Interviewer: The target is ketohydroxyglutarate aldolase from Rhodococcus: MIGITVTVDADHLDNIEAVGAALRQRGMRVDQILGTIGIISGAVGDEDRTVLESVPGVQSVETENTIRIPPPDADPQ

The starting antibody Fv, with heavy (H:) and light (L:) chains each numbered sequentially, is: VH: QVQLQQPGAELVKPGASVKLSCKASGYTETDYSENWVKQRPGQGLEWIGNIWPQLGYTNYNERFKSKATLTVDTSSSTAYMQLSSLTSDDSAVYYCARLEDLEGSMGYWGQGTLVTVSA VL: EIVMTQAAPSVPVTPGESVSISCRSSKSFGEDGPYIQLYWFLQRPGQSPQLLIYRASIRFSGVPDRFSGSGSGTAFTLRISRVEAEDVGVYYCLQDFFEPTTFGAGTKLELK

Folding the sequences together gives this model.
Amino acid sequence: MIGITVTVDADHLDNIEAVGAALRQRGMRVDQILGTIGIISGAVGDEDRTVLESVPGVQSVETENTIRIPPPDADPQ
Amino acid sequence: QVQLQQPGAELVKPGASVKLSCKASGYTETDYSENWVKQRPGQGLEWIGNIWPQLGYTNYNERFKSKATLTVDTSSSTAYMQLSSLTSDDSAVYYCARLEDLEGSMGYWGQGTLVTVSA
Amino acid sequence: EIVMTQAAPSVPVTPGESVSISCRSSKSFGEDGPYIQLYWFLQRPGQSPQLLIYRASIRFSGVPDRFSGSGSGTAFTLRISRVEAEDVGVYYCLQDFFEPTTFGAGTKLELK
Repeated sequence: MIGITVTVDADHLDNIEAVGAALRQRGMRVDQILGTIGIISGAVGDEDRTVLESVPGVQSVETENTIRIPPPDADPQ
Repeated sequence: QVQLQQPGAELVKPGASVKLSCKASGYTETDYSENWVKQRPGQGLEWIGNIWPQLGYTNYNERFKSKATLTVDTSSSTAYMQLSSLTSDDSAVYYCARLEDLEGSMGYWGQGTLVTVSA
Repeated sequence: EIVMTQAAPSVPVTPGESVSISCRSSKSFGEDGPYIQLYWFLQRPGQSPQLLIYRASIRFSGVPDRFSGSGSGTAFTLRISRVEAEDVGVYYCLQDFFEPTTFGAGTKLELK
């Protein structure tokens, strides 16, 4: 499974628990719901990321893939 | 303490439609889906689909997309499933249920409605 | 669609015995047990299904502790210790992790 962060739009913050439950039914393992800031974190199988965007209230889905950018510094991650 | 109330039976003619109701009581405000499940006599359970009332979000099992239509009236706390173009294969008990692991809503089932499509 | 296989259609039991009921999925749900959306239900004769276990291993409120669930990946087990006459019925597993939600075909627990 691949770690992901889902951003919930402002119109659905009052219903973020339902957004989280709907994401579970679309194959997301939901680890944490941060209702104040509209973040749902967890993981999904490789083939299922795009279906999460069909859930109402999902503004974005971001993966935990690390982009290596700074050549002189070590990646602190 | 959620109770899901369904009418006990519906007798309908082939080719007609029926609209089944599921009224929630004892309901506190939380986010749920209302799930619908079919069980033919002596057979297992089949998930038809669900509706998330707060999201306006409906999901269907592909096998039921042309058969069932799910709606909700939030003002009356009542979910509905319309079954269209009824045949004898549609004769079954139909349950509404809250299956999800949500606060105060998990594991509740209605008593089921027996739909009989008369020959 | 995820197929949930309960290989045994029925299991005969004597009251007081312990039994296990198996459920296998056609797709792995991973090894993070408390996050697996796998459920066990009991349907007694003439009744609606009732929830026993959720998240593969967590007993629902009011369910006796002689019921326990375990498993991860593709293989899941419901264990009933010290079976009682009231435990007779059909046991269904359900996955609610991948749409569409799917049930196993059921395993009937019968008294010998």

Designer: All structures and outcomes here are computed predictions, not measurements.

Interviewer: How would you tag H:Gln54 to Ala: better, worse or a tie?

Designer: Better, by prediction, so it becomes the running best. In CDR-H2, glutamine only grazes target Asn15, whereas alanine rests against it, perhaps because a short side chain fits more easily. L:Gln37 also gains contact with target Arg24.

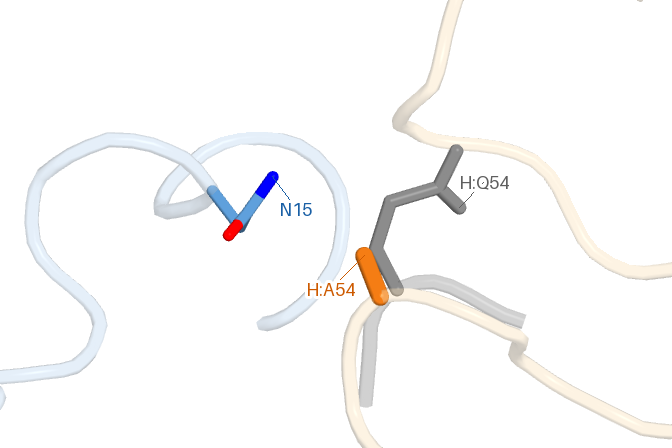
H:Gln54 to Ala beside target Asn15, with the old side chain gray, the new one orange and the target's residues blue. In every panel, a dashed line is a polar contact in that particular model; the text counts only contacts that most of the models share.

Interviewer: Is L:Phe98 to Asp a better binder, a worse one or equivalent?

Designer: A worse predicted binder. The CDR-L3 ring lies against target Gly27, while aspartate merely brushes target Gln25, and CDR-L1 loses contacts with target Arg29. A negative charge may be unwelcome near target Asp48.

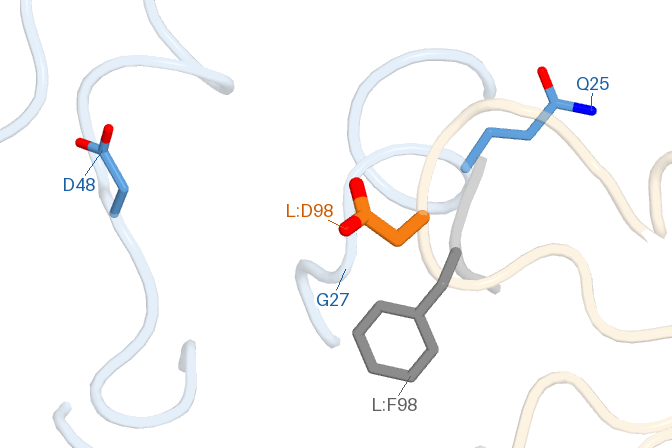
L:Phe98 to Asp, with target Gln25, Gly27 and Asp48.

Interviewer: Would H:Leu55 to Phe with L:Phe97 to Trp bind less well than the running best?

Designer: Yes, far less well in the model. In CDR-H2, phenylalanine trades target Val19 for His12 and Asn15. In CDR-L3, tryptophan keeps the backbone hydrogen bond to target Gly27 and reaches target Arg29, which loses its salt bridge with L:Asp32. H:Ala54 and H:Tyr57 also lose packing. The added bulk may displace neighbors, but neither mutation can be blamed alone.

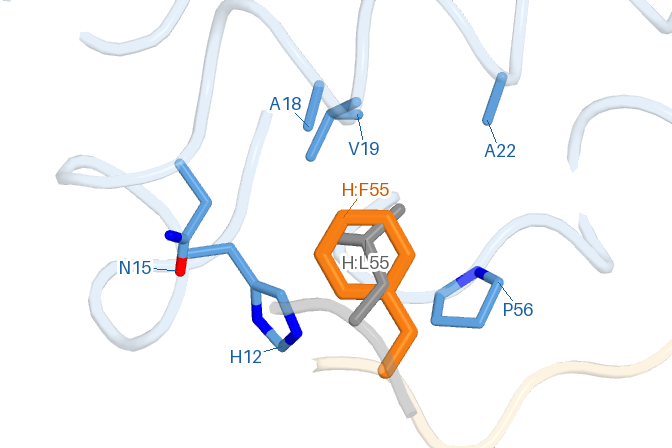
H:Leu55 to Phe, with target His12, Asn15, Ala18, Val19 and Pro56.

Interviewer: Does H:Tyr57 to Met compromise recognition of the target?

Designer: No, predicted recognition improves, and methionine is carried forward. The CDR-H2 tyrosine covers target Ala22, Val55 and Pro56 and hydrogen-bonds to target Arg26; methionine keeps only the proline contact. H:Trp52 replaces L:Asp96 in bonding to target Gln25, and L:Phe97 reaches target Met28, but contacts with target Arg29 disappear. These exchanges don't clearly explain the gain.

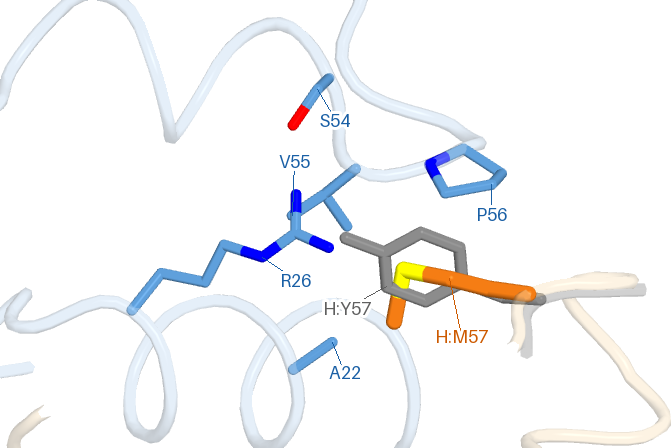
H:Tyr57 to Met, with target Ala22, Arg26, Val55 and Pro56.

Interviewer: Is H:Glu100 to Pro a gain-of-affinity mutation?

Designer: No, it greatly reduces predicted affinity. This CDR-H3 glutamate lies against target Gln25 and hydrogen-bonds to it, while proline makes no lasting contact. The backbone bond from H:Asp101 to target Arg24 goes too, as does the contact of H:Leu102 with target Ala21. Proline may distort the loop besides removing a hydrogen-bond acceptor.

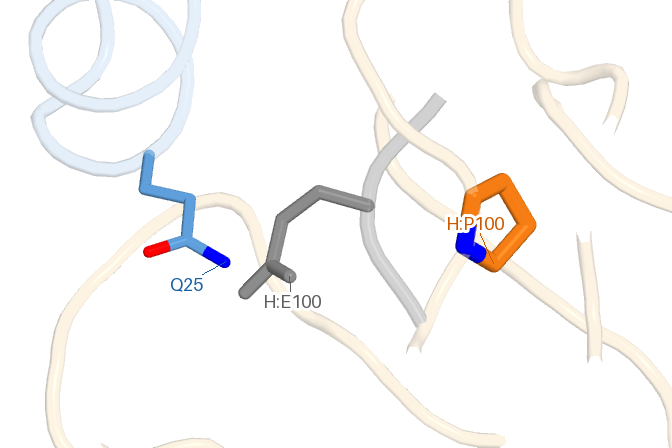
H:Glu100 to Pro, with target Gln25.

Interviewer: Better, worse or a tie for H:Glu100 to His?

Designer: Far worse, as computed. Histidine also fails to hold target Gln25, and L:Arg55 ends up near the like charge of target Arg24. With such different replacements both costly, the glutamate side chain itself probably matters.

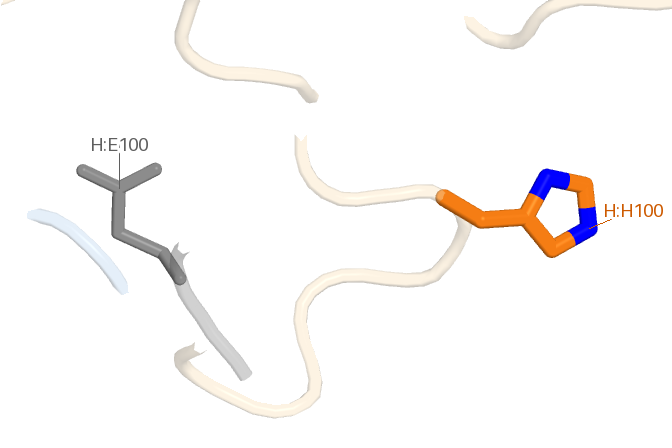
H:Glu100 to His, with the old binder overlaid on the new pose and no target residue close enough to draw.

Interviewer: How do you evaluate H:Thr30 to Val with L:Asp32 to Gly?

Designer: Equivalent in predicted binding, so the running best stands. In CDR-H1, valine lacks the hydroxyl to bond with target Asn15, but H:Asp31 gains a bond to the backbone of target Ala18, possibly compensating. In CDR-L1, aspartate and glycine both only skim target Arg29.

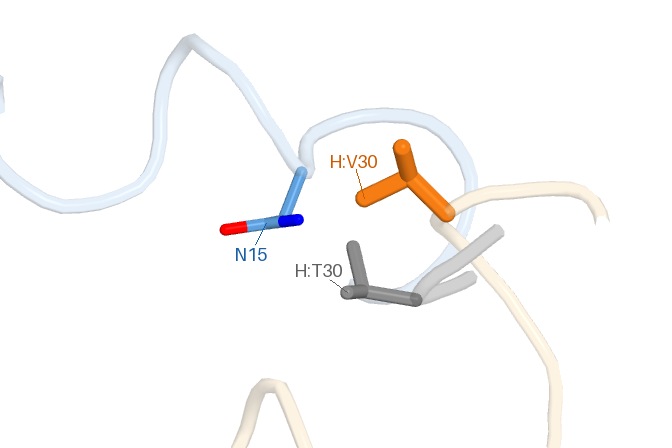
H:Thr30 to Val, with target Asn15.

Interviewer: Would L:Gly33 to Pro with L:Glu99 to Leu bind less well?

Designer: No, it is expected to bind better, and both mutations join the running best. In CDR-L3, leucine gives up a salt bridge with target Arg26 but settles against target Gln25, bonding backbone to backbone. Proline has no stable target contact, yet may stiffen CDR-L1, where L:Asp32 and L:Tyr35 regain target Arg29. Either mutation, or both, could be responsible.

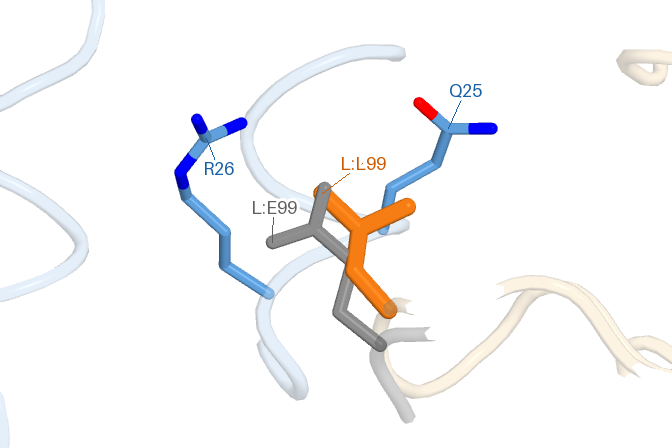
L:Glu99 to Leu, with target Gln25 and Arg26.

Interviewer: Does L:Tyr35 to Asn with L:Phe97 to Leu compromise recognition?

Designer: Yes, severely, in the prediction. In CDR-L1, asparagine bonds to the backbone of target Val30 but loses tyrosine's packing and hydrogen bond with target Asp31. Leucine moves to target Arg24, leaving target Gly27 and Met28 and giving up the backbone bond there. The rings may help seat both loops, though their effects aren't separated.

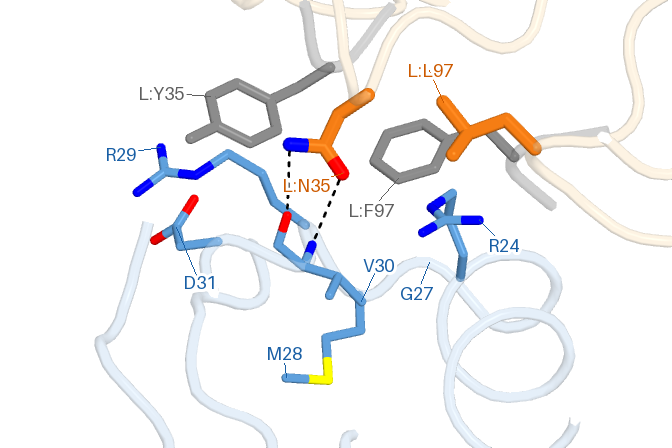
L:Phe97 to Leu and L:Tyr35 to Asn, with target Arg24 and Gly27 through Asp31.

Interviewer: Does L:Phe98 to Tyr raise affinity?

Designer: No, modelled affinity is about unchanged, so phenylalanine stays. Tyrosine still covers target Gly27 but no longer target Glu47, and its hydroxyl finds no partner on the target. H:Trp52 regains its bond to target Gln25 without a net benefit.

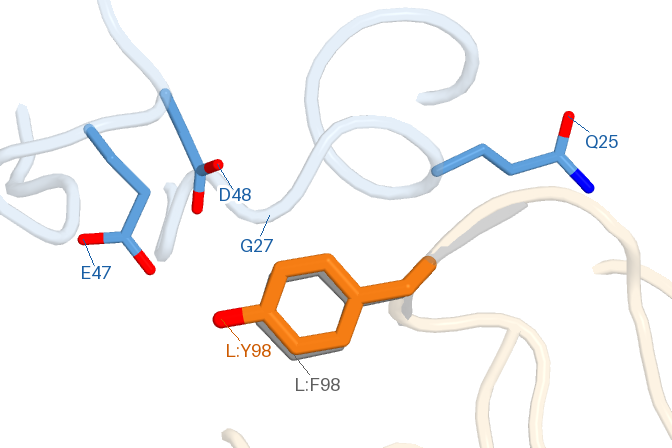
L:Phe98 to Tyr, with target Gln25, Gly27, Glu47 and Asp48.

Interviewer: Which tag does L:Phe98 to Lys get?

Designer: A predicted tie. Lysine keeps contact with target Gly27 and forms salt bridges with target Glu47 and Asp48. However, L:Lys27 loses its own bridge to that glutamate, and L:Asp32 its bridge to target Arg29, so gains and losses may cancel.

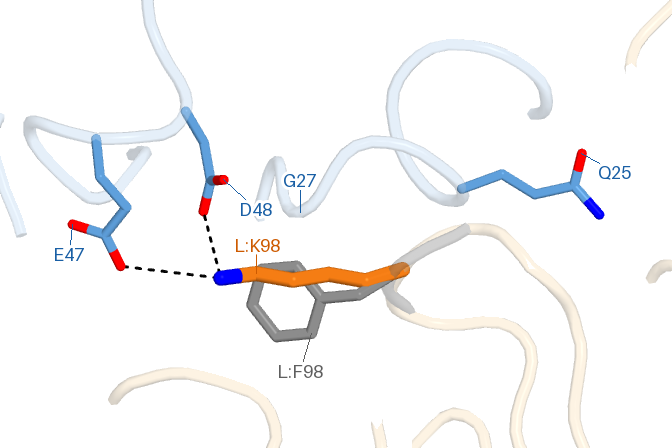
L:Phe98 to Lys, with target Gln25, Gly27, Glu47 and Asp48.

Interviewer: Is H:Met57 to Tyr with L:Tyr35 to His better, worse or equivalent?

Designer: Equivalent, by prediction, and neither is kept. The restored tyrosine recovers its earlier contacts. Histidine still rests on target Arg29 and bonds to target Asp31, suggesting that another polar ring can serve here, although the mutations could be offsetting each other.

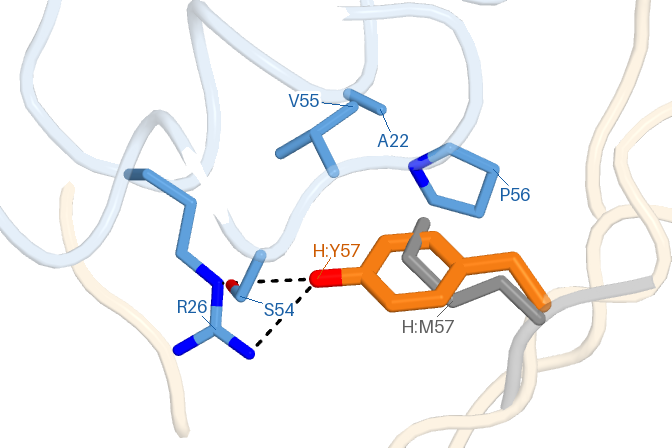
H:Met57 to Tyr, with target Ala22, Arg26, Val55 and Pro56.

Interviewer: Would L:Phe98 to Met bind less well than the running best?

Designer: No, about as well in the model. Methionine only brushes target Gly27, Glu47 and nearby residues, which suggests the ring's closer packing adds little.

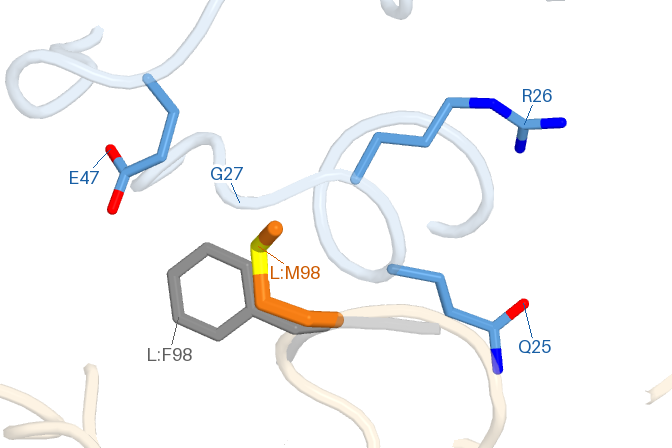
L:Phe98 to Met, with target Gln25, Arg26, Gly27 and Glu47.

Interviewer: Does L:Gln37 to Phe compromise recognition?

Designer: Yes, predicted recognition suffers. This CDR-L1 glutamine hydrogen-bonds to the backbone of target Arg24, whereas phenylalanine only lies against that residue. H:Asp101 and L:Phe97 lose their backbone bonds to the target too. L:Asp96 gains a salt bridge and a hydrogen bond with target Arg24, apparently too little to compensate.

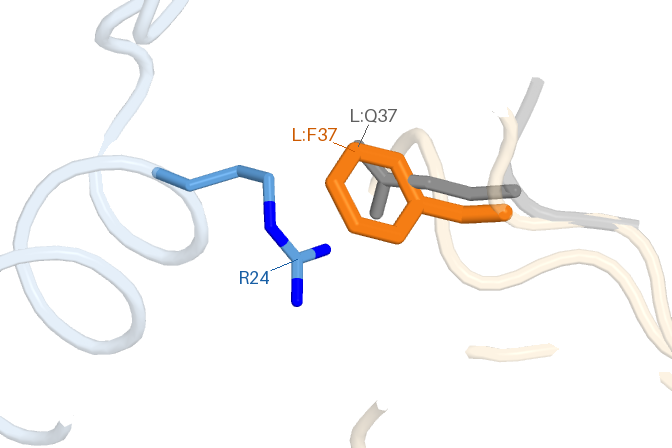
L:Gln37 to Phe beside target Arg24, with the old binder overlaid on the new pose.

Interviewer: Is L:Phe98 to Val a gain-of-affinity mutation?

Designer: No, computed affinity stays about level, although valine hardly reaches target Gln25 and Gly27. Of the replacements so far at this position, only aspartate hurts, pointing to charge more than size.

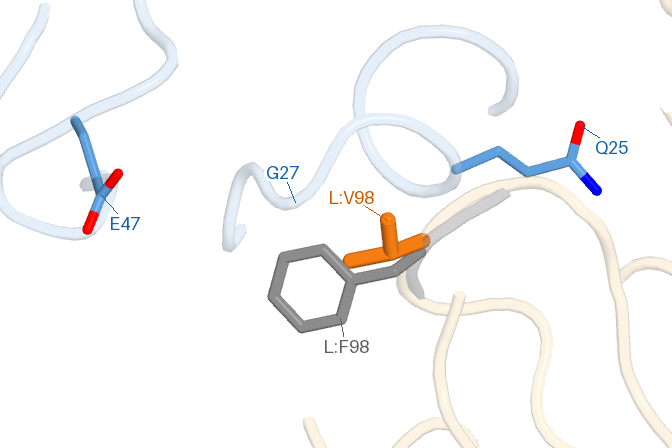
L:Phe98 to Val, with target Gln25, Gly27 and Glu47.

Interviewer: Better, worse or a tie for L:Gln37 to Lys with L:Asp96 to Leu?

Designer: Far worse, as predicted. Lysine leaves target Arg24 and only grazes target Val30. In CDR-L3, leucine makes a backbone bond to target Arg24, which aspartate scarcely reaches, but H:Asp101 loses its bond there and H:Asn50 its bond to target Gln25. Extra positive charge near an arginine may be unfavorable, though neither mutation is isolated.

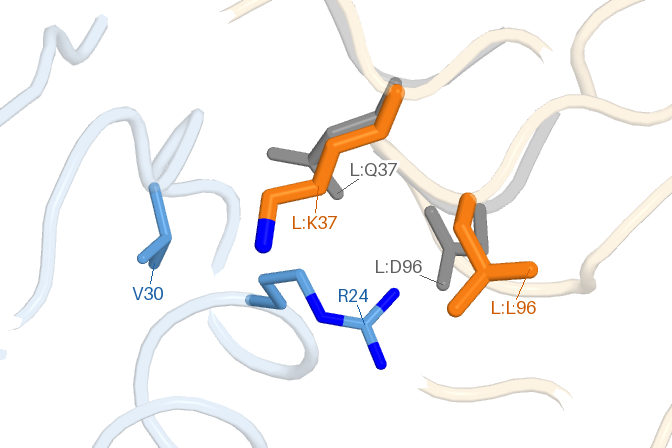
L:Gln37 to Lys and L:Asp96 to Leu near target Arg24 and Val30, with the old binder overlaid on the new pose.

Interviewer: Which design is best overall?

Designer: The one carrying H:Gln54 to Ala, H:Tyr57 to Met, L:Gly33 to Pro and L:Glu99 to Leu. It is predicted to be far better than the start, with a confidently modelled interface: VH: QVQLQQPGAELVKPGASVKLSCKASGYTETDYSENWVKQRPGQGLEWIGNIWPALGMTNYNERFKSKATLTVDTSSSTAYMQLSSLTSDDSAVYYCARLEDLEGSMGYWGQGTLVTVSA VL: EIVMTQAAPSVPVTPGESVSISCRSSKSFGEDPPYIQLYWFLQRPGQSPQLLIYRASIRFSGVPDRFSGSGSGTAFTLRISRVEAEDVGVYYCLQDFFLPTTFGAGTKLELK

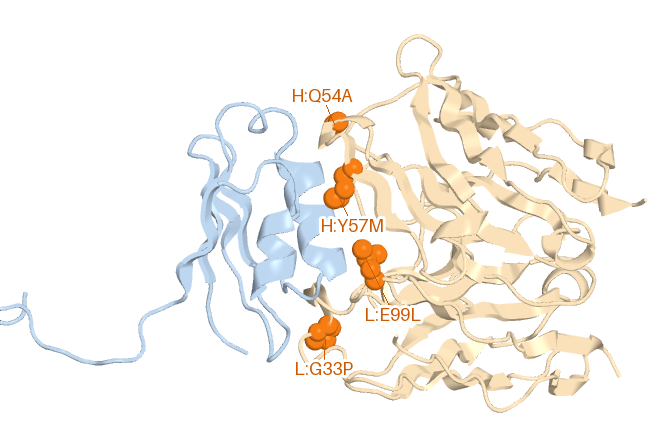
The whole final complex, with the target pale blue, the binder pale orange and side chains that differ from the start as orange spheres.

Interviewer: What does this target want from a binder?

Designer: The predictions favor hydrogen bonds around the end of the target's helix. H:Glu100 and H:Asn50 offer polar side chains to target Gln25, while the L:Gln37 amide and the H:Asp101 backbone hold target Arg24. L:Leu99 and L:Phe97 combine nonpolar packing with backbone bonds to target Gln25 and Gly27, respectively.

On one flank, they favor small H:Ala54 against target Asn15, with nonpolar H:Leu55 and H:Met57 by target Pro56. On the other, a hydrogen-bonding ring such as L:Tyr35 appears to suit target Arg29 through Asp31. The L:Phe98 position tolerates aromatic, aliphatic and positive side chains.

The predictions argue against aspartate there, and against replacing H:Glu100 or L:Gln37. With less certainty, because those mutations come in pairs, they also disfavor enlarging H:Leu55 or resizing L:Phe97.